The starting design is a 67-residue minibinder modelled against a bacterial HTH cro/C1-type domain-containing protein.

Target sequence: MSFELVVKNGKTFALVPVTEYEDALAEMELHDDLRTFAAAKARLDAGEDEAIPLSIVTRRLSGENPVKIWREYRQITQEQLAQTSGVSRGMIGGIEAGHKQAGVATLKKLATALKCDFGNLA

Starting binder sequence: RPTLREAFEAFMRAVRSGAPPEELREAAIQFAAAVRRVTGSFLSIEEEELRPELGPEGAERVVRALE

Structure prediction before any mutation:
């Protein structure tokens, strides 16, 4: 494969049609997504990951707080989550209502207590 | 790469339009990849979750296409 070459300021550049550049990028991203999917499936099959249902994703997209989503998915109360996480019930309530912003340390405690990946809460 | 919302909307558009199996599968892979990038988790789409939108036969068709 060859491209039109342009020399400018002593440097050589290749001219690539924008559509061919965009098509190649899209193909690379699709291939990467396929590889990522296969790796995730292998980890799930090995028992190293947990599958999440579509409803967790749709609730997140609708703007619901992830801590609330996962707490309700695990079917526990704010008080139970406080007891297992060491985060006060008032802090949990504020986080779920959007009145308080959880820091990384707080989110890690909640993720451990909810038995979910940190990314599900961040 | 699409955002989580963009990948979700593209998947649901393919579902609602009755897209061919290979188009559904590609959209589902891109959606699942976006879920993985944002949350770290593997997305599992159950027939029951699609029934309100598609009815039982439509939901089954989509799940079968994703196998």
């Amino acid at each position: 494969m060859s491209f039109e070459l342009v020399v400018k300021n002593g440097k050589t550049f290749a001219l690539v049609p924008v559509t061919e550049y965009e098509d190649a990028l899209a193909e690379m991203e699709l291939h990467d997504d396929l590889r990522t999917f296969a790796a995730a499936k292998a980890r799930l099959d090995a028992g190293e990951d947990e599958a999440i249902p579509l409803s967790i994703v749709t609730r997140r997209l609708s703007g619901e707080n992830p801590v609330k989503i996962w707490r309700e998915y695990r079917q526990i109360t704010q008080e139970q989550l406080a007891q297992t996480s060491g985060v006060s019930r008032g802090m949990i309530g504020g986080i779920e209502a959007g009145h308080k912003q959880a820091g990384v340390a707080t989110l890690k405690k909640l993720a451990t207590a909810l038995k979910c990946d940190f990314g599900n809460l961040a | 790469r699409p955002t989580l919302r963009e990948a979700f909307e593209a998947f649901m558009r393919a579902v609602r339009s009755g897209a061919p199996p290979e188009e559904l599968r590609e959209a589902a892979i891109q959606f699942a990849a976006a879920v993985r990038r944002v949350t770290g988790s593997f997305l599992s789409i159950e027939e029951e979750e699609l029934r309100p939108e598609l009815g039982p036969e439509g939901a089954e068709r989509v799940v079968r296409a994703l196998e």

The binder's first two helices lie against a largely helical target surface, with binder Leu4, Phe8, Phe31 and Val35 covering a patch formed by target Leu54, Val57, Thr58 and Leu61. The following loop pairs its backbone with target Ile52, and binder Glu49, in the third helix, meets the backbone of target Leu54 and Ser55. All structures and outcomes here come from computation, and none has been checked by experiment.

## Design 1

If we introduce Phe8 to His, we expect tighter binding. In the first helix, Phe8 rests on target Thr58 and Leu61. Histidine keeps the leucine contact and hydrogen-bonds to the threonine, so a smaller, polar ring may suit this partly polar spot. This design becomes the running best.

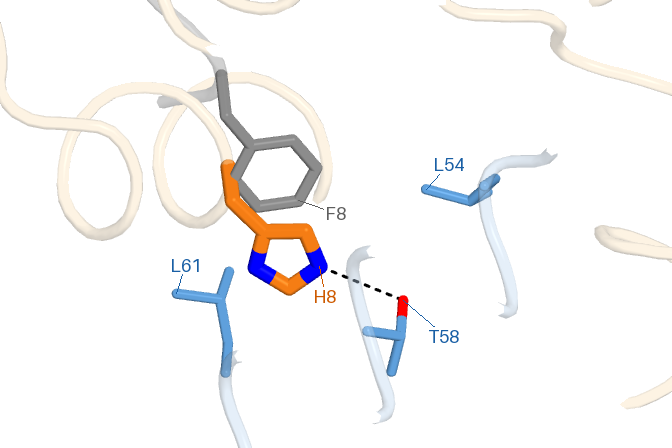
Phe8 to His beside target Leu54, Thr58 and Leu61, with the old side chain gray, the new one orange and target residues blue. In every panel, a dashed line is a polar contact in that particular model; the text goes by what most predictions agree on, which may be fewer bonds.

## Design 2

If Gly40 to Leu and Leu43 to Ile are introduced, the predicted verdict for binding is impairment. Loop position 40 only grazes target Asp117 either way, while Ile43 settles more closely on target Leu54 and Val57. These contacts do not explain the decline, and either edit could be responsible.

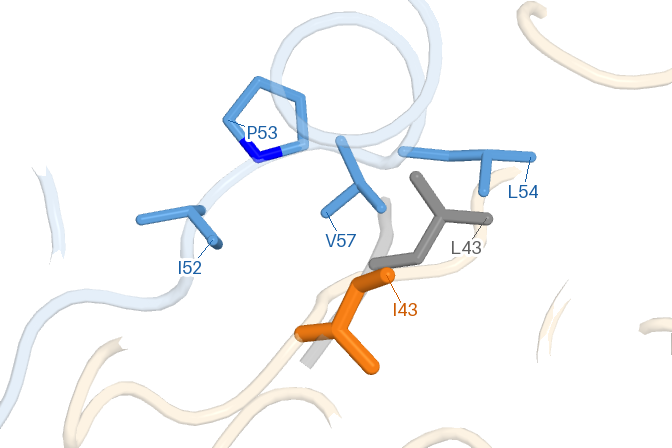
Leu43 to Ile near target Ile52, Pro53, Leu54 and Val57.

## Design 3

The Glu49 to Val variant's predicted affinity sinks far below the running best. Glu49 lies against target Pro53 and Leu54 and hydrogen-bonds to the backbone of Leu54 and to Ser55. With valine, no reliable binding pose emerges, so any explanation is tentative. A branched, nonpolar side chain may fit poorly against this exposed backbone.

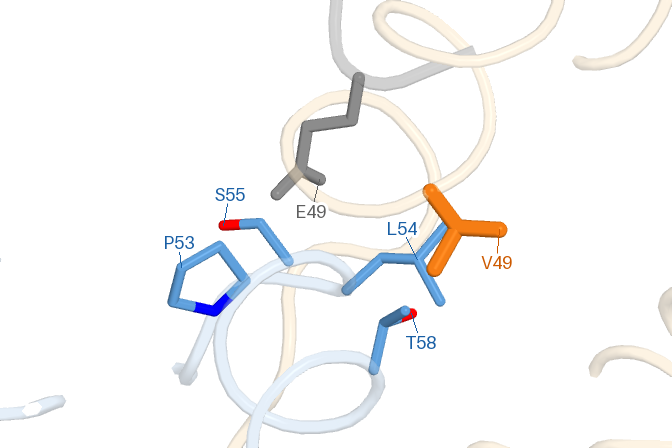
Glu49 to Val, laid onto the earlier pose, with target Pro53, Leu54, Ser55 and Thr58.

## Design 4

Applied to this binder, Ser44 to Leu is predicted to be detrimental to binding. Both residues touch target Ala51 and form backbone hydrogen bonds with target Ile52 and Leu54, so the extra bulk finds no new partner in this loop. Binder His8 loses its bond to target Thr58, but the cause of the decline is unclear.

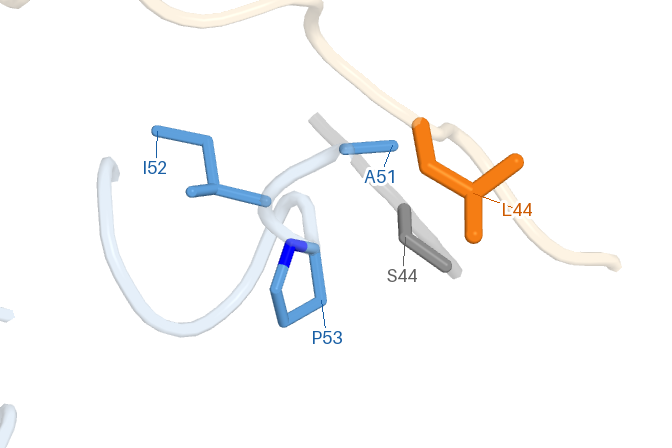
Ser44 to Leu beside target Ala51, Ile52 and Pro53.

## Design 5

The Phe31 to Ile variant is predicted to show weaker binding than the running best. From the second helix, Phe31 covers target Leu54 and Val57, whereas isoleucine only brushes Leu54. This hydrophobic patch seems to need the reach of the ring.

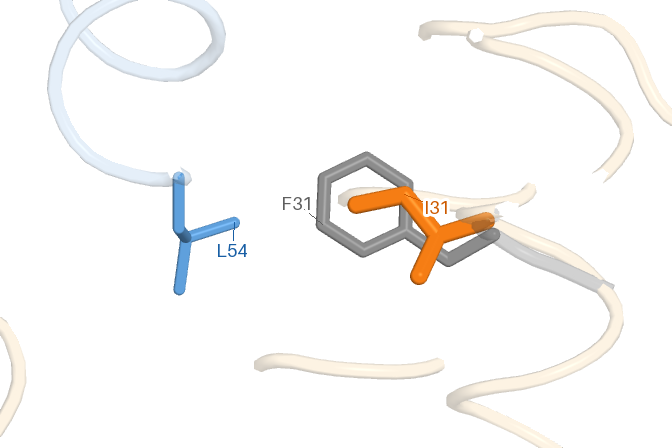
Phe31 to Ile near target Leu54, with the old binder laid onto the new pose.

## Design 6

If we introduce Val38 to Trp, we expect much looser binding. Val38, late in the second helix, scarcely reaches target Arg60 and Gly119. Tryptophan does lie against Arg60, but binder Val35 loses its contact with target Ile52, and binder Ser41 its hydrogen bond to target Asn120. The large ring may push its neighbors out of place.

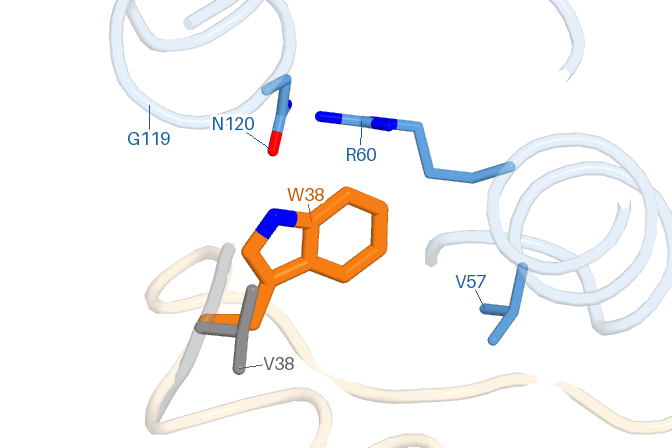
Val38 to Trp near target Val57, Arg60, Gly119 and Asn120, with the old binder laid onto the new pose.

## Design 7

If Glu49 to Ile is introduced, the predicted verdict is severe impairment. Isoleucine keeps none of the glutamate's contacts with target Pro53, Leu54 and Ser55, and binder Ser44 loses its backbone bond to target Ile52. Like valine, isoleucine branches right next to the backbone, a shape that may disturb how this region docks.

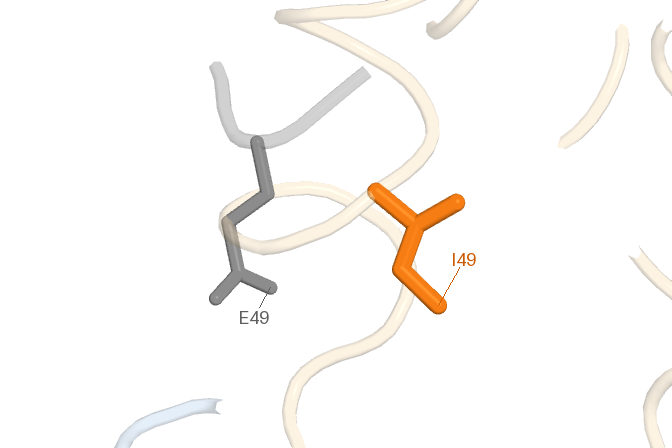
Glu49 to Ile, with the old binder laid onto the new pose and no target residue close enough to draw.

## Design 8

With Arg5 to His and Gly40 to Tyr, the modelled affinity falls below the running best. In the first helix, Arg5 rests on target Leu61 and hydrogen-bonds to its backbone, but the shorter histidine hardly reaches it. Tyr40 gains a backbone hydrogen bond to target Arg43. Losing either the arginine's reach or the glycine's flexibility could account for the result.

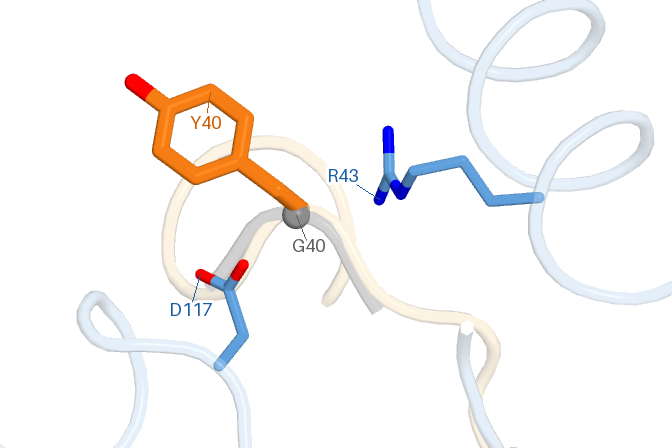
Gly40 to Tyr near target Arg43 and Asp117, with the old binder laid onto the new pose.

## Design 9

Applied together, Phe11 to Leu and Phe42 to Tyr are predicted to be roughly neutral for binding. Position 11 has no lasting target contact with either residue. In the loop, Tyr42 keeps the phenylalanine's contacts with target Ala40, Leu44 and Ala51 and its backbone bond to Ile52, and adds Phe37 and Lys41. Binder Ser44 loses its backbone bond to target Leu54, and the running best stands.

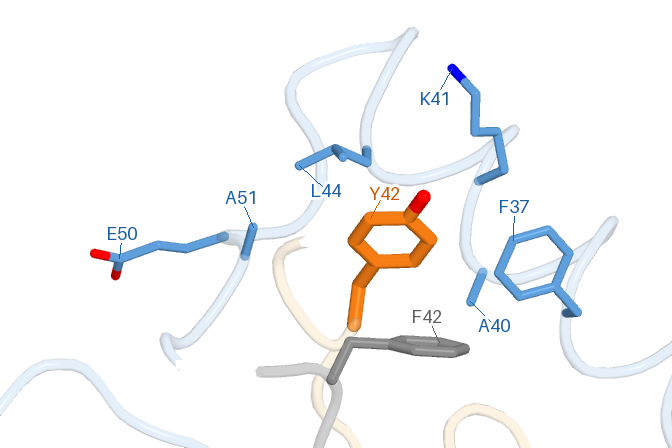
Phe42 to Tyr among target Phe37, Ala40, Lys41, Leu44, Glu50 and Ala51.

## Design 10

The variant with Phe42 to Glu and Leu50 to Ile is expected to show binding on par with the running best. Glu42 still touches target Ala40 and Leu44 and forms a salt bridge with target Arg43, although it also sits near the like-charged target Asp49. Ile50, in the third helix, moves onto target Leu54. The backbone bond from position 42 to target Ile52 survives again and may matter more than the ring. Neither edit is kept.

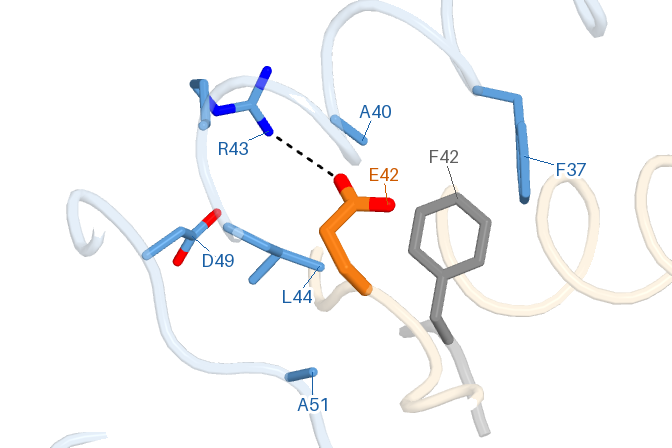
Phe42 to Glu among target Phe37, Ala40, Arg43, Leu44, Asp49 and Ala51.

## Design 11

If we introduce Gln30 to Arg and Ser41 to Asn, we expect tighter binding. Gln30, in the second helix, has no stable partner in the running best, whereas arginine lies along target Leu30 and Asp33, bringing positive charge to an acidic stretch. Asn41, like serine, touches target Ile52 and hydrogen-bonds to target Asn120. Binder Arg1 regains salt bridges with target Asp32 and Asp33, while binder His8 now rests on target Thr58 without a hydrogen bond. Neither edit can be credited alone, and both enter the running best.

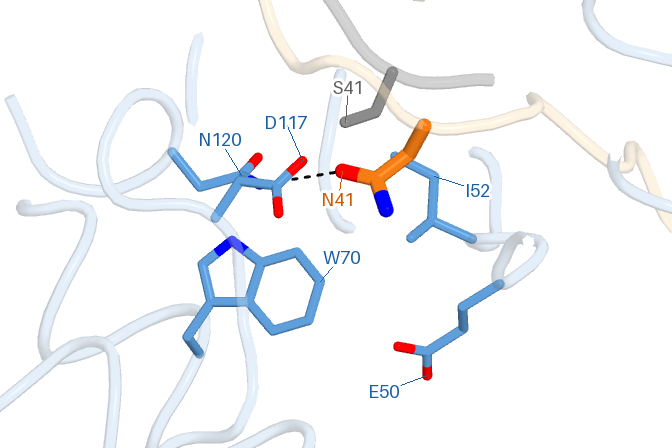
Ser41 to Asn near target Glu50, Ile52, Trp70, Asp117 and Asn120.

## Design 12

If Asn41 to His is introduced, the predicted verdict is little change. Histidine stays on target Ile52, adds target Trp70, and exchanges the hydrogen bond to target Asn120 for one to the backbone of target Glu50. Binder Phe42 loses its own bond to that backbone. Gains and losses appear to cancel, and Asn41 stays.

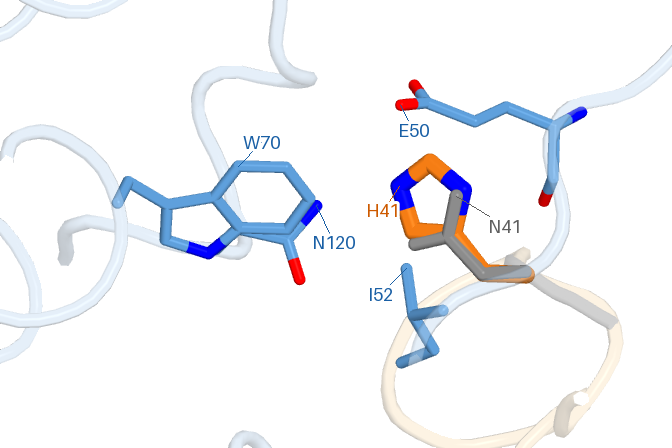
Asn41 to His near target Glu50, Ile52, Trp70 and Asn120.

## Design 13

With Arg37 to Ala and Glu49 to Ala, the computed affinity stays about level with the running best. The second helix gives up the salt bridge from Arg37 to target Asp33, and Ala49 touches only target Pro53, losing the hydrogen bonds to target Leu54 and Ser55. Those bonds therefore seem dispensable in this setting, which points to branched bulk as the trouble with valine and isoleucine. The edits are not kept.

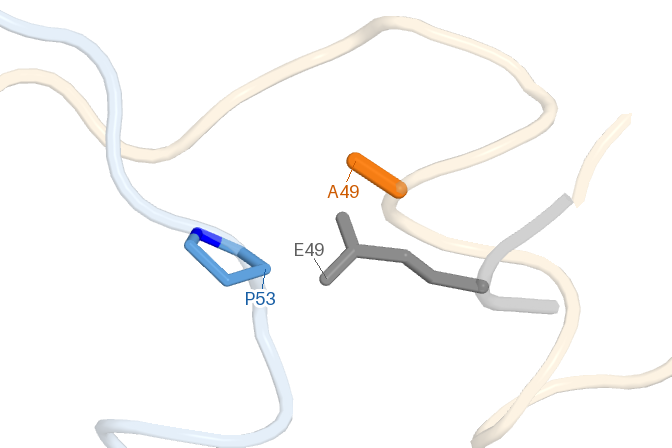
Glu49 to Ala beside target Pro53, with the old binder laid onto the new pose.

## Design 14

Applied to this binder, Glu26 to Arg is predicted to be about neutral. Both side chains rest on target Leu30 from early in the second helix, and no other contact changes. The contact likely uses their carbon stems, leaving charge with little role. Glu26 stays.

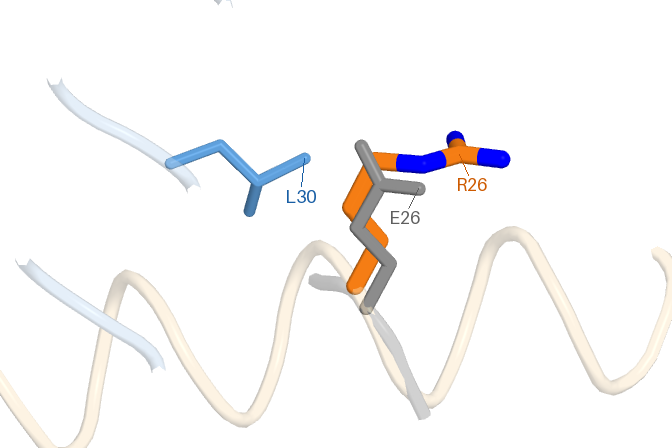
Glu26 to Arg beside target Leu30.

## Design 15

The Arg36 to Tyr variant is predicted to show stronger binding than the running best. Arg36, in the second helix, touches target Thr36 and Ala40 and forms a salt bridge with target Asp49, but lies close to the positive target Arg43. Tyrosine keeps the Ala40 contact and hydrogen-bonds to Arg43. Replacing repulsion with a hydrogen bond apparently outweighs the lost salt bridge, and this design becomes the running best.

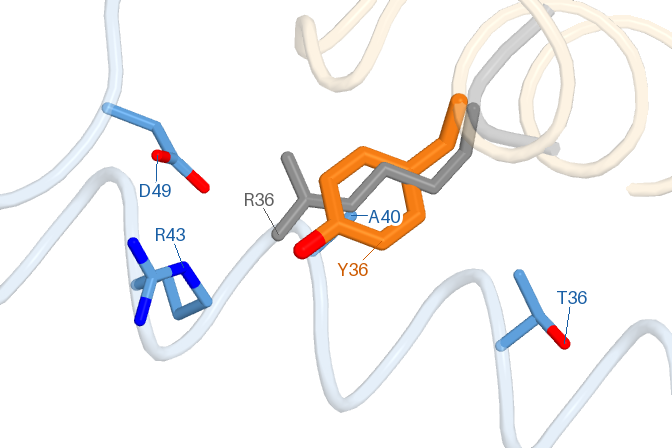
Arg36 to Tyr among target Thr36, Ala40, Arg43 and Asp49.

## Design 16

If we introduce Arg1 to Tyr, we expect looser binding. At the binder's N-terminus, Arg1 forms salt bridges with target Asp32 and Asp33 and a backbone hydrogen bond to target Glu29. Tyrosine touches and hydrogen-bonds to Asp32 alone, and binder Arg37 also loses its salt bridge to that residue. This acidic cluster seems to prefer a positive partner.

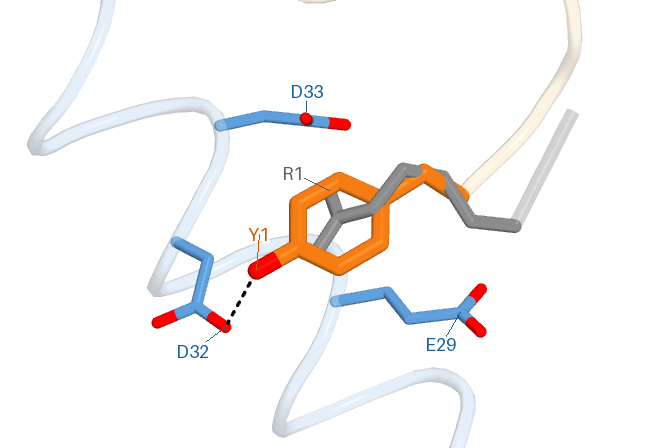
Arg1 to Tyr near target Glu29, Asp32 and Asp33.

## Design 17

If Arg30 to Tyr is introduced, the predicted verdict is impairment. Tyrosine lies against the same target residues, Leu30 and Asp33, but brings no charge to complement the aspartate, and binder Glu26 loses its contact with target Leu30. Either change may contribute.

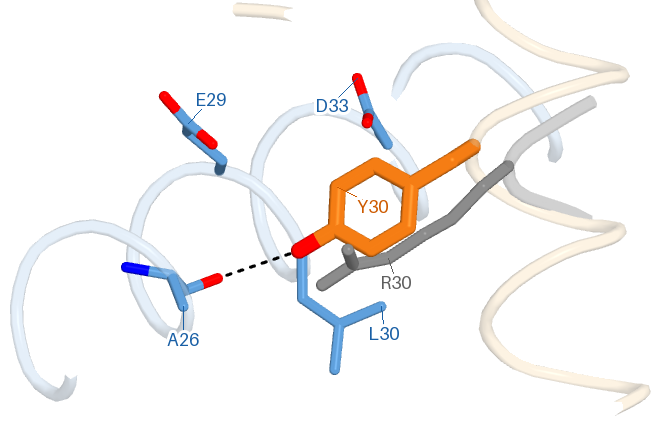
Arg30 to Tyr near target Ala26, Glu29, Leu30 and Asp33.

## What the predictions favor

The overall best is design 15, which carries Phe8 to His, Gln30 to Arg, Ser41 to Asn and Arg36 to Tyr. Its interface is modelled with confidence, and its predicted binding is far better than that of the starting design.

Final binder sequence: RPTLREAHEAFMRAVRSGAPPEELREAAIRFAAAVYRVTGNFLSIEEEELRPELGPEGAERVVRALE

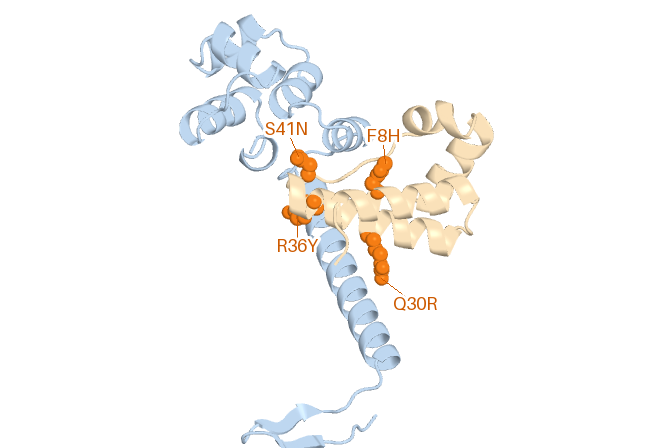
The final complex, with the target pale blue, the binder pale orange and side chains that differ from the start as orange spheres.

The predictions favor hydrophobic cover over target Leu54, Val57 and Leu61, supplied by binder Leu4, Phe31 and Val35, with a polar ring at position 8 beside target Thr58. They favor arginine at binder positions 1 and 30, facing the target's acidic stretch, and a neutral hydrogen-bonding ring at position 36, facing target Arg43. Binder positions 42 and 44 hold target Ile52 through their backbones, and a polar side chain suits position 41. Positions 26 and 42 appear tolerant of substitution.

The predictions argue most strongly against valine or isoleucine at binder position 49 and tryptophan at 38. They also disfavor isoleucine at 31 and leucine at 44. Replacing Gly40 or shortening Arg5 calls for caution, although those edits appear only in combination.